Side-chain replacements in an antibody Fv against a PepSY-like protein

The target was a beta-lactamase-inhibitor-like, PepSY-like domain-containing protein from Sutterella megalosphaeroides, possibly a single domain of it. Its site lay mostly on strands, mixing acidic residues (Glu47, Asp62, Asp93), basic ones (Arg49, Arg94, Arg117) and hydrophobic ones (Phe57, Leu91, Val116), with Glu79 on a helix. All structures and effects on binding were computed from models of the interface, not measured.

Target sequence: MADAVPEVVRAYVQTTFGDIPRIEWDFDEDTNTFEADFELAGDREVELRIRPDGTLFSAKEDVPASEIPEYVKAAALKEIPGARILGANKLTDRTGTVLWDVGLRATNNGRFYRNVRIPEQQLKR

Starting Fv: VH: EVQLVESGGGLMRPGGSLKLSCAASGFKIDSYSMSWVRQTPEKRLEWVAYISHKTNRKYYADTEKGRFTISRDNAKNTLYLQLSSLKIEDTAMYYCVREDNSDYTFDYWGQGTSVTVSS VL: DIKMTQSPSSMYASLGERVTFTCKASQDIKNFLSWFQQRPGKSPKTLIYRASNLFDGVPSRFSGSGSGQDYSLTISSLEYEDMGVYFCLQDYAFPFTFGGGTKLELK

Structure prediction before any mutation:
Amino acid sequence: MADAVPEVVRAYVQTTFGDIPRIEWDFDEDTNTFEADFELAGDREVELRIRPDGTLFSAKEDVPASEIPEYVKAAALKEIPGARILGANKLTDRTGTVLWDVGLRATNNGRFYRNVRIPEQQLKR
Amino acid sequence: EVQLVESGGGLMRPGGSLKLSCAASGFKIDSYSMSWVRQTPEKRLEWVAYISHKTNRKYYADTEKGRFTISRDNAKNTLYLQLSSLKIEDTAMYYCVREDNSDYTFDYWGQGTSVTVSS
Amino acid sequence: DIKMTQSPSSMYASLGERVTFTCKASQDIKNFLSWFQQRPGKSPKTLIYRASNLFDGVPSRFSGSGSGQDYSLTISSLEYEDMGVYFCLQDYAFPFTFGGGTKLELK
Repeated sequence: MADAVPEVVRAYVQTTFGDIPRIEWDFDEDTNTFEADFELAGDREVELRIRPDGTLFSAKEDVPASEIPEYVKAAALKEIPGARILGANKLTDRTGTVLWDVGLRATNNGRFYRNVRIPEQQLKR
Repeated sequence: EVQLVESGGGLMRPGGSLKLSCAASGFKIDSYSMSWVRQTPEKRLEWVAYISHKTNRKYYADTEKGRFTISRDNAKNTLYLQLSSLKIEDTAMYYCVREDNSDYTFDYWGQGTSVTVSS
Repeated sequence: DIKMTQSPSSMYASLGERVTFTCKASQDIKNFLSWFQQRPGKSPKTLIYRASNLFDGVPSRFSGSGSGQDYSLTISSLEYEDMGVYFCLQDYAFPFTFGGGTKLELK
């Protein structure tokens, strides 16, 4: 798989994230995109979907609770007061728009997990 | 071509168990978040369960608390819903649904499999 | 849980008419609102996502609008194949919740 990845696609990762020592590559036939999976420092897992021409289709970054920006946590807790934040996914679409998908555990029901989706463009920093 | 084909539904008594399957083709099931959605006899749609693609985090509707389990087998490219402690209220058409990984919305629905719970 | 209220529950309309369905959320859902069409005997099909974006392959006579708690789906000129039930969904927060549906019937 890695040998079949176009150079322009590999260049996207290099330009955006620098030298990444281990990238797991795959291909999604439905979207016609190359999938790159790798880790950044601080146990931040990244998944990119990149078109054959090197343009971004989507990005997903797992962000542990300790690394979530405070303005994102505040927005999530405003929606579900008293919940415990477990972590978030930072999602980037093909236009560069960022969405935070924040995972929470509701205090009234400790067995059920909830998510709140928070568009970054609508947040006050 | 993306296809989702559910199976495993049937007629059950209250308290029974049943495992629903959803065979996926045209995409890799571990590359997409997936849901089960059911349609009651009154035609109301109810979201049941969700599994995230990369982390396999699982979320459930409150009404299915502790009774249902969502899972997948990447080698078989198949999503599952284990139904336990079935109630008459669980009678519905069960749909397998894929979440788009760019726009984060339900994009493809299966044809459904019917579950009837009656005494 | 976020409650989604659709109105009307049913309507009759003629071919060529402009029809509008509404969906009200019990709280601000930040445009995380989708619309689905279910034709008789079929599974639901996605029409609109993120309040106003037309899903691929959906005819341009369909459009979505709204923000905050109030959302609408419009069919600019009704066609025979538009008969069915229309559902809205909020996917802002778990648990995801659907509206009760609007049944569209032709006169």

Numbering was sequential along each chain, and antibody residues are marked VH or VL. Each variant was built on and compared with the reference, the best design up to that point.

The first variant combined VH Arg57Trp and VH Asp103Tyr. The arginine had grazed target Asn89, and the aspartate had formed a salt bridge with target Arg94. What the pair did was sharply reduce predicted binding. The complex could not be modelled reliably, so no new contacts could be read. The bulky tryptophan may have fitted poorly, but neither replacement was tested alone.

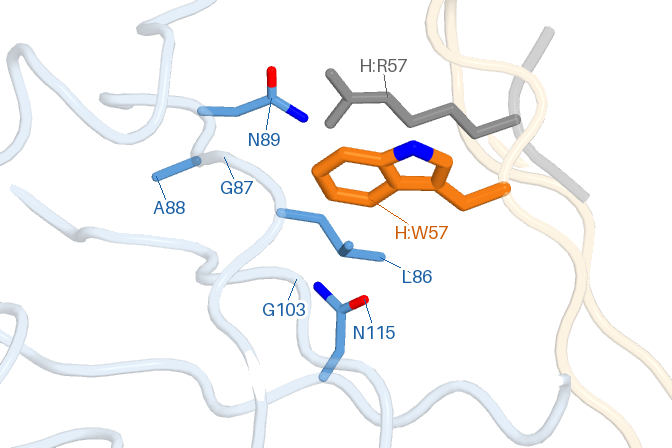
VH Arg57Trp near target Leu86, Asn89 and Asn115, with the old side chain gray, the new one orange and target residues blue. The close-ups each come from a single predicted structure, whose polar contacts are dashed; some don't hold up in repeat predictions, and the text doesn't count them.

VH Ser31Ala came with VL Phe32Ser. The serine had hydrogen-bonded to target Glu35 and, through its backbone, to Arg49, while the phenylalanine had rested on target Leu99, Arg117 and Pro119. Judged against the reference, the pair conferred greatly diminished predicted binding. The Fv's placement became uncertain, plausibly in part because serine could not cover a patch suited to an aromatic ring.

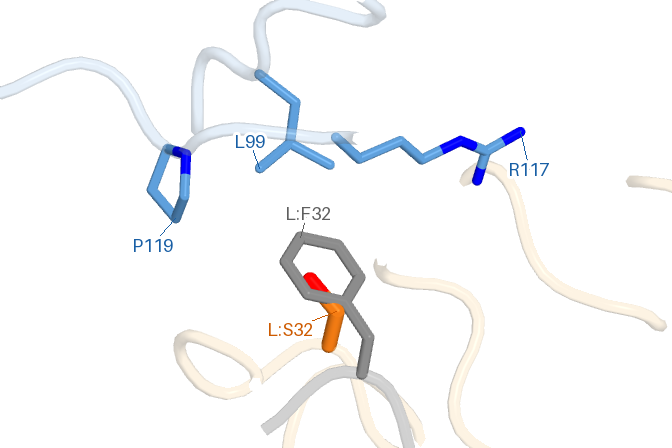
VL Phe32Ser beside target Leu99, Arg117 and Pro119.

VH Tyr32Lys and VH Ser102Gln replaced a tyrosine that had packed against and hydrogen-bonded to target Asp28, and a serine lying against target Phe57. Against the reference, this variant lost heavily on predicted affinity. No dependable arrangement emerged. Glutamine may have needed more room than the serine occupied, or the tyrosine ring may have been missed.

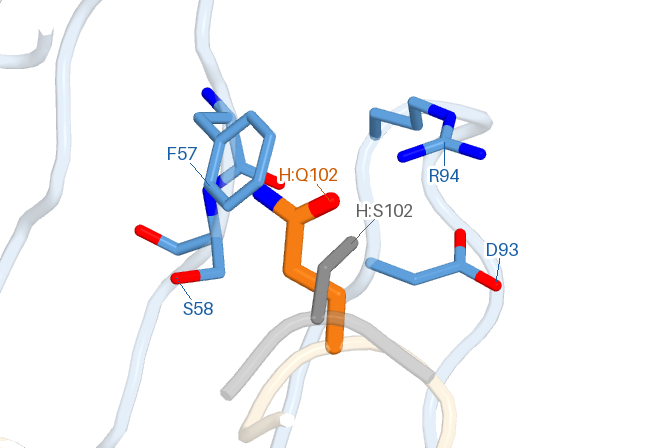
VH Ser102Gln, overlaid on the reference pose, near target Phe57, Ser58 and Arg94.

VH Thr55His and VL Pro95Ala altered residues that had only brushed target Asp62 and Arg114, respectively. Relative to the reference, they seemed to strongly disfavor complex formation in the model, which gave no trustworthy binding geometry. Such faint contacts did not explain the loss, although proline restrains the backbone and may have shaped CDR-L3.

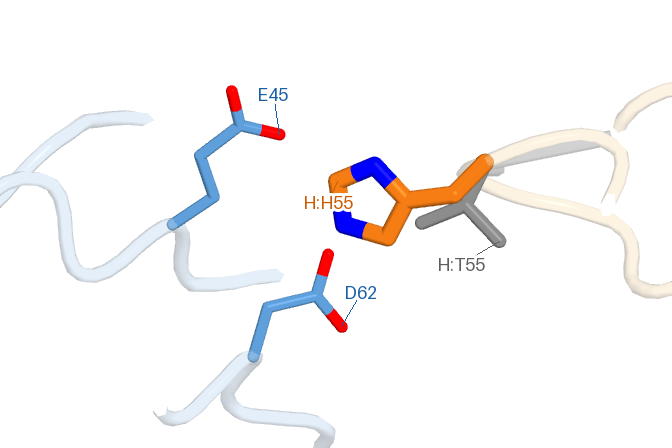
VH Thr55His, overlaid on the reference pose, near target Glu45 and Asp62.

VH Arg57Asn was paired with VL Phe96Tyr. The old side chains had lightly touched target Asn89 and Arg117, respectively. The pair was predicted to leave the Fv a poorer binder than the reference. Its position on the target was unresolved, and the contacts offered no clear cause.

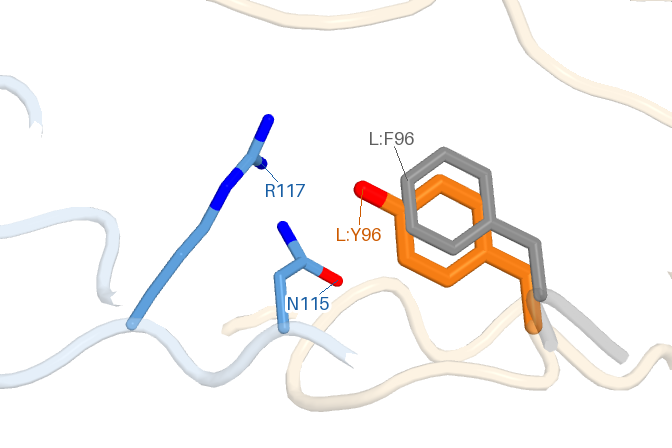
VL Phe96Tyr near target Asn115 and Arg117.

VH Ser31Lys, which replaced the serine bonded to target Glu35 and Arg49, accompanied VH Asn101Ser. The asparagine had packed against target Arg49, with its backbone hydrogen-bonded to Ser58. Owing to these replacements, the modelled complex weakened greatly. Its geometry was too uncertain to interpret, but shortening the asparagine may have removed useful packing.

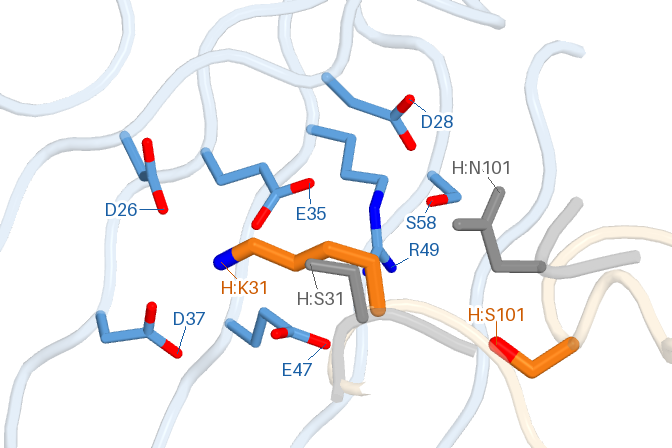
VH Asn101Ser and VH Ser31Lys, overlaid on the reference pose, near target Glu35, Asp37, Arg49 and Ser58.

VL Gln27Lys and VL Tyr92Asn changed residues that had both hydrogen-bonded to target Glu79. The tyrosine had also lain against target Glu79, Val116 and Arg117, bonding backbone to backbone with the last. What this combination did was cut predicted binding steeply. No credible binding mode remained, perhaps because asparagine could not supply the ring's broad surface.

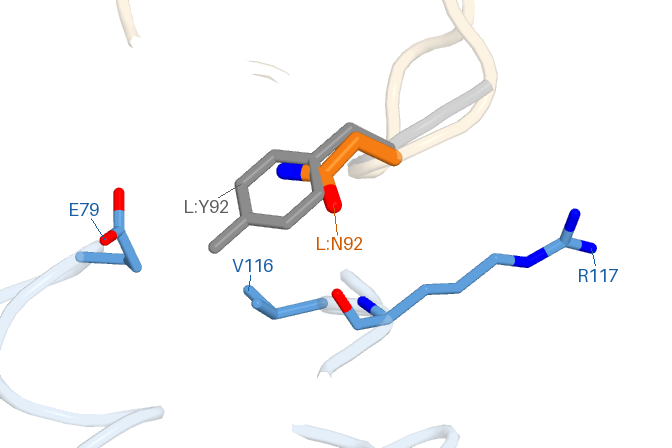
VL Tyr92Asn, overlaid on the reference pose, beside target Glu79, Val116 and Arg117.

VH Thr55Ile and VL Arg50Leu put hydrophobic side chains in place of a threonine skimming target Asp62 and an arginine without a steady target contact. Judged against the reference, they conferred much weaker predicted binding, and the model could not place the Fv reliably. The old contacts explained little, though nonpolar groups may have suited this charged surface badly.

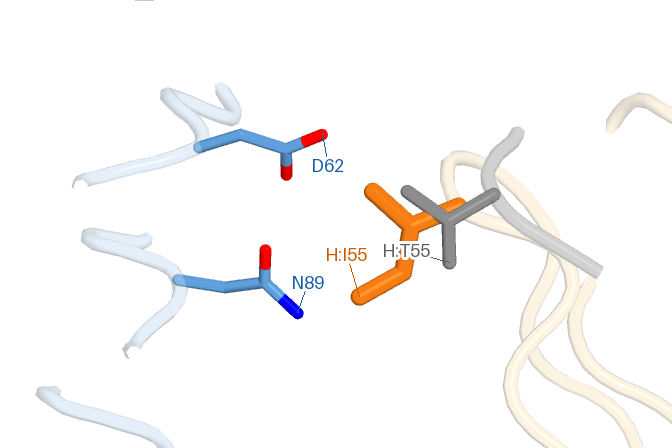
VH Thr55Ile, overlaid on the reference pose, near target Asp62 and Asn89.

VH Asn56Lys came with VL Phe94Thr. The asparagine had made no lasting contact, whereas the phenylalanine had packed against target Arg114 and Asn115 and bonded to both through its backbone. Against the reference, this variant won on predicted affinity by a wide margin, and it became the new reference. VL Thr94 kept the backbone pairing and packing with Asn115 and added a side-chain hydrogen bond to that residue's backbone. VH Lys56 found no steady partner. A small hydroxyl-bearing residue probably suited the exposed strand backbone, although the lysine could have contributed. The gain came despite losses elsewhere, including the salt bridge from VL Asp1 to target Arg114.

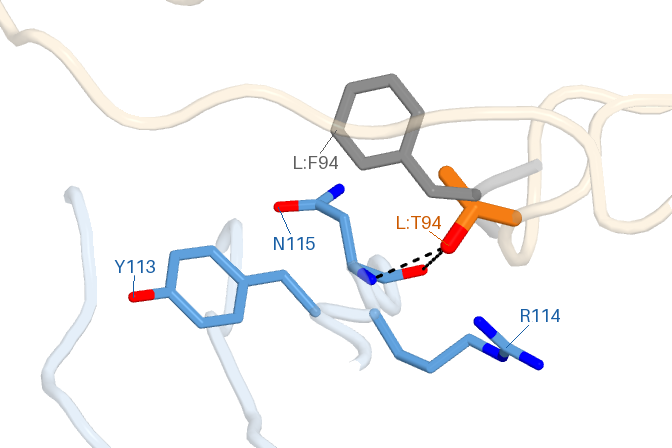
VL Phe94Thr beside target Tyr113, Arg114 and Asn115.

VH Lys28Thr and VH Tyr59Trp replaced a lysine salt-bridged to target Asp26 and a tyrosine lying along target Tyr113, Arg114 and Asn115. Relative to the reference, the pair seemed to disfavor complex formation in the model. The threonine lost touch with the target, and the tryptophan kept Tyr113 and Arg114 but not Asn115. These losses, with others around CDR-H1, apparently outweighed a new salt bridge from VH Lys56 to target Asp62.

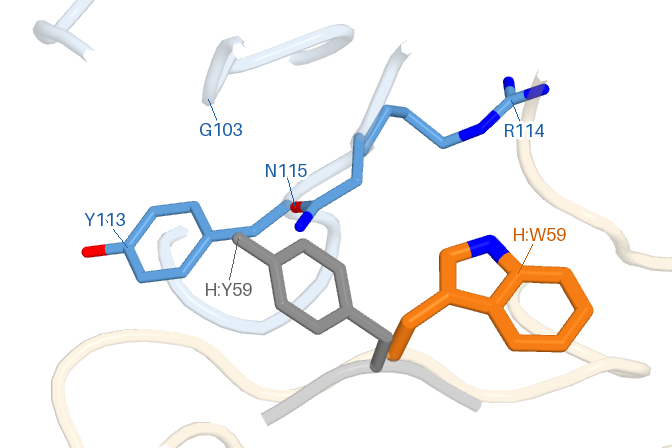
VH Tyr59Trp beside target Tyr113, Arg114 and Asn115.

VH Asp100Gly was combined with VL Ala93Arg. The aspartate had lacked a steady partner, and the alanine had just reached target Asn115 and Val116. The pair was predicted to leave the Fv a better binder, and both replacements entered the reference. VL Arg93 packed against target Glu79 and Val116 and formed a salt bridge with Glu79. VH Gly100 made no steady contact, but an unfavorable approach between VH Asp103 and target Asp93 disappeared. Either better charge matching or a more adaptable CDR-H3 could have accounted for the gain.

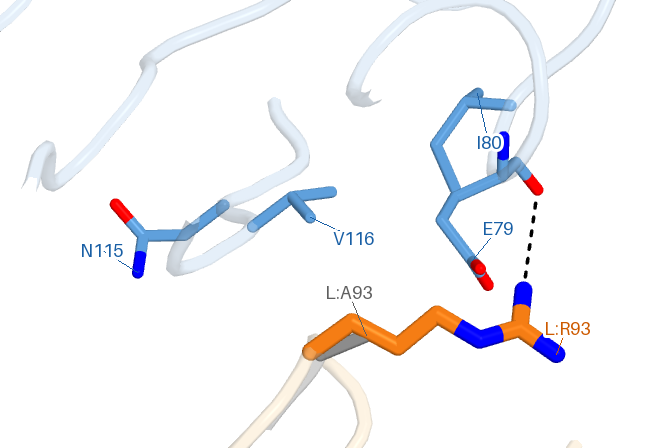
VL Ala93Arg near target Glu79, Ile80 and Val116.

VH Ser31Lys and VH Asp103Tyr were then tried together. In this reference, the serine no longer held any steady contact, and the aspartate only grazed target Asp93 and Arg94. Owing to the pair, the modelled complex strengthened, and the variant became the reference. VH Tyr103 packed against and hydrogen-bonded to target Arg94, while VH Lys31 brushed target Glu35 and Asp37. VH Ser102 also gained a hydrogen bond to Arg94, and VL Arg50 settled against target Leu99. Tyrosine probably suited Arg94 by offering both a flat ring and a hydroxyl. Each replacement had earlier appeared in a losing variant, so the accompanying replacement or the surrounding interface evidently mattered.

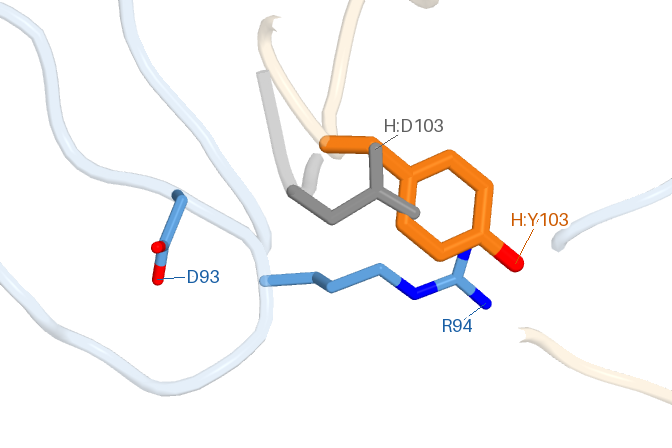
VH Asp103Tyr beside target Asp93 and Arg94.

VH Tyr103Asp and VL Thr94Phe restored the starting residues in place of the tyrosine on target Arg94 and the threonine on target Asn115. What the reversal did was greatly reduce predicted binding. The aspartate made only glancing contact with target Asp93 and Arg94, and VH Ser102 lost its hydrogen bond to Arg94. The phenylalanine packed against target Arg114 and Asn115 but lacked threonine's side-chain bond. This supported the value of the tyrosine and threonine together, without separating their shares.

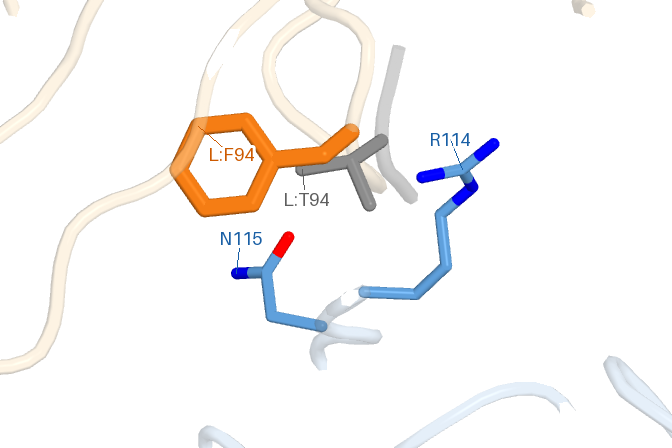
VL Thr94Phe beside target Arg114 and Asn115.

VL Tyr92Phe and VL Arg93Ser changed neighbors that had both packed against target Val116 and hydrogen-bonded to Glu79, with the arginine also forming a salt bridge there. Judged against the reference, they conferred essentially no change in predicted binding, and the reference was retained. The phenylalanine kept the ring packing and the backbone bond to target Arg117, while the serine only skimmed target Arg114 through Val116. VL Thr94 gained hydrogen bonds to Arg114, which may have offset the bonds lost at Glu79. At VL 92, the ring appeared to matter more than its hydroxyl.

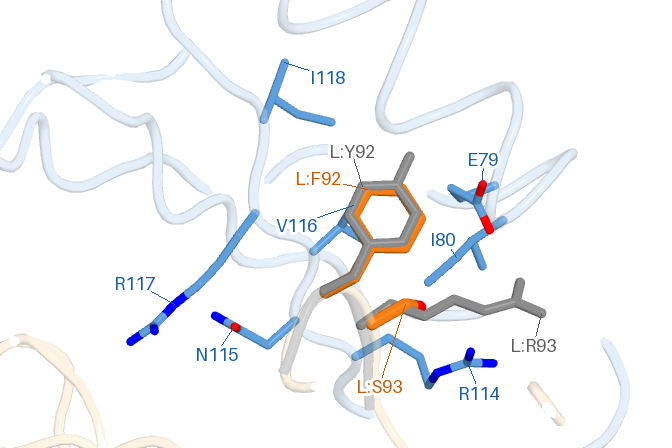
VL Tyr92Phe and VL Arg93Ser near target Glu79, Arg114, Val116 and Arg117.

The best design overall carried VH Ser31Lys, Asn56Lys, Asp100Gly and Asp103Tyr, with VL Ala93Arg and Phe94Thr. It was predicted to bind far better than the starting Fv, through a confidently modelled interface.

Final Fv: VH: EVQLVESGGGLMRPGGSLKLSCAASGFKIDKYSMSWVRQTPEKRLEWVAYISHKTKRKYYADTEKGRFTISRDNAKNTLYLQLSSLKIEDTAMYYCVREGNSYYTFDYWGQGTSVTVSS VL: DIKMTQSPSSMYASLGERVTFTCKASQDIKNFLSWFQQRPGKSPKTLIYRASNLFDGVPSRFSGSGSGQDYSLTISSLEYEDMGVYFCLQDYRTPFTFGGGTKLELK

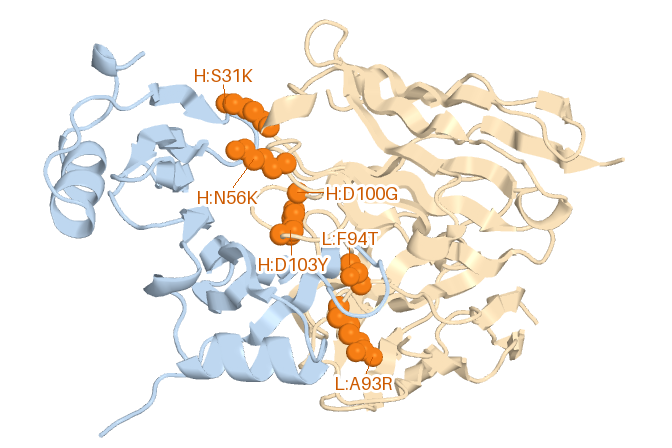
The whole final complex, with the target pale blue, the Fv pale orange and side chains that differ from the start as orange spheres.

The predictions favored a binder that paired CDR-L3 with the target strand from Asn115 to Arg117, using an aromatic ring at VL 92 and a small hydroxyl-bearing threonine at VL 94. Target Arg117 was met by acidic VH Glu99 and VL Asp91 and by the ring of VL Phe32. Target Arg94 was best served by VH Tyr103 beside a small VH Ser102, while VH Asn101, Tyr104 and Tyr59 lay against target Arg49, Leu91 and Tyr113, respectively. Arginine at VL 93 complemented target Glu79 but appeared replaceable.

Since replacements came in pairs, the cautions were provisional. The predictions argued against trading the rings at VL 32 and 92 for small polar residues, shortening VH Asn101, enlarging VH Tyr59 or Ser102, and returning to VH Asp103 with VL Phe94. They also favored keeping VH Thr55, VH Arg57 and VL Pro95, however slight their starting contacts looked.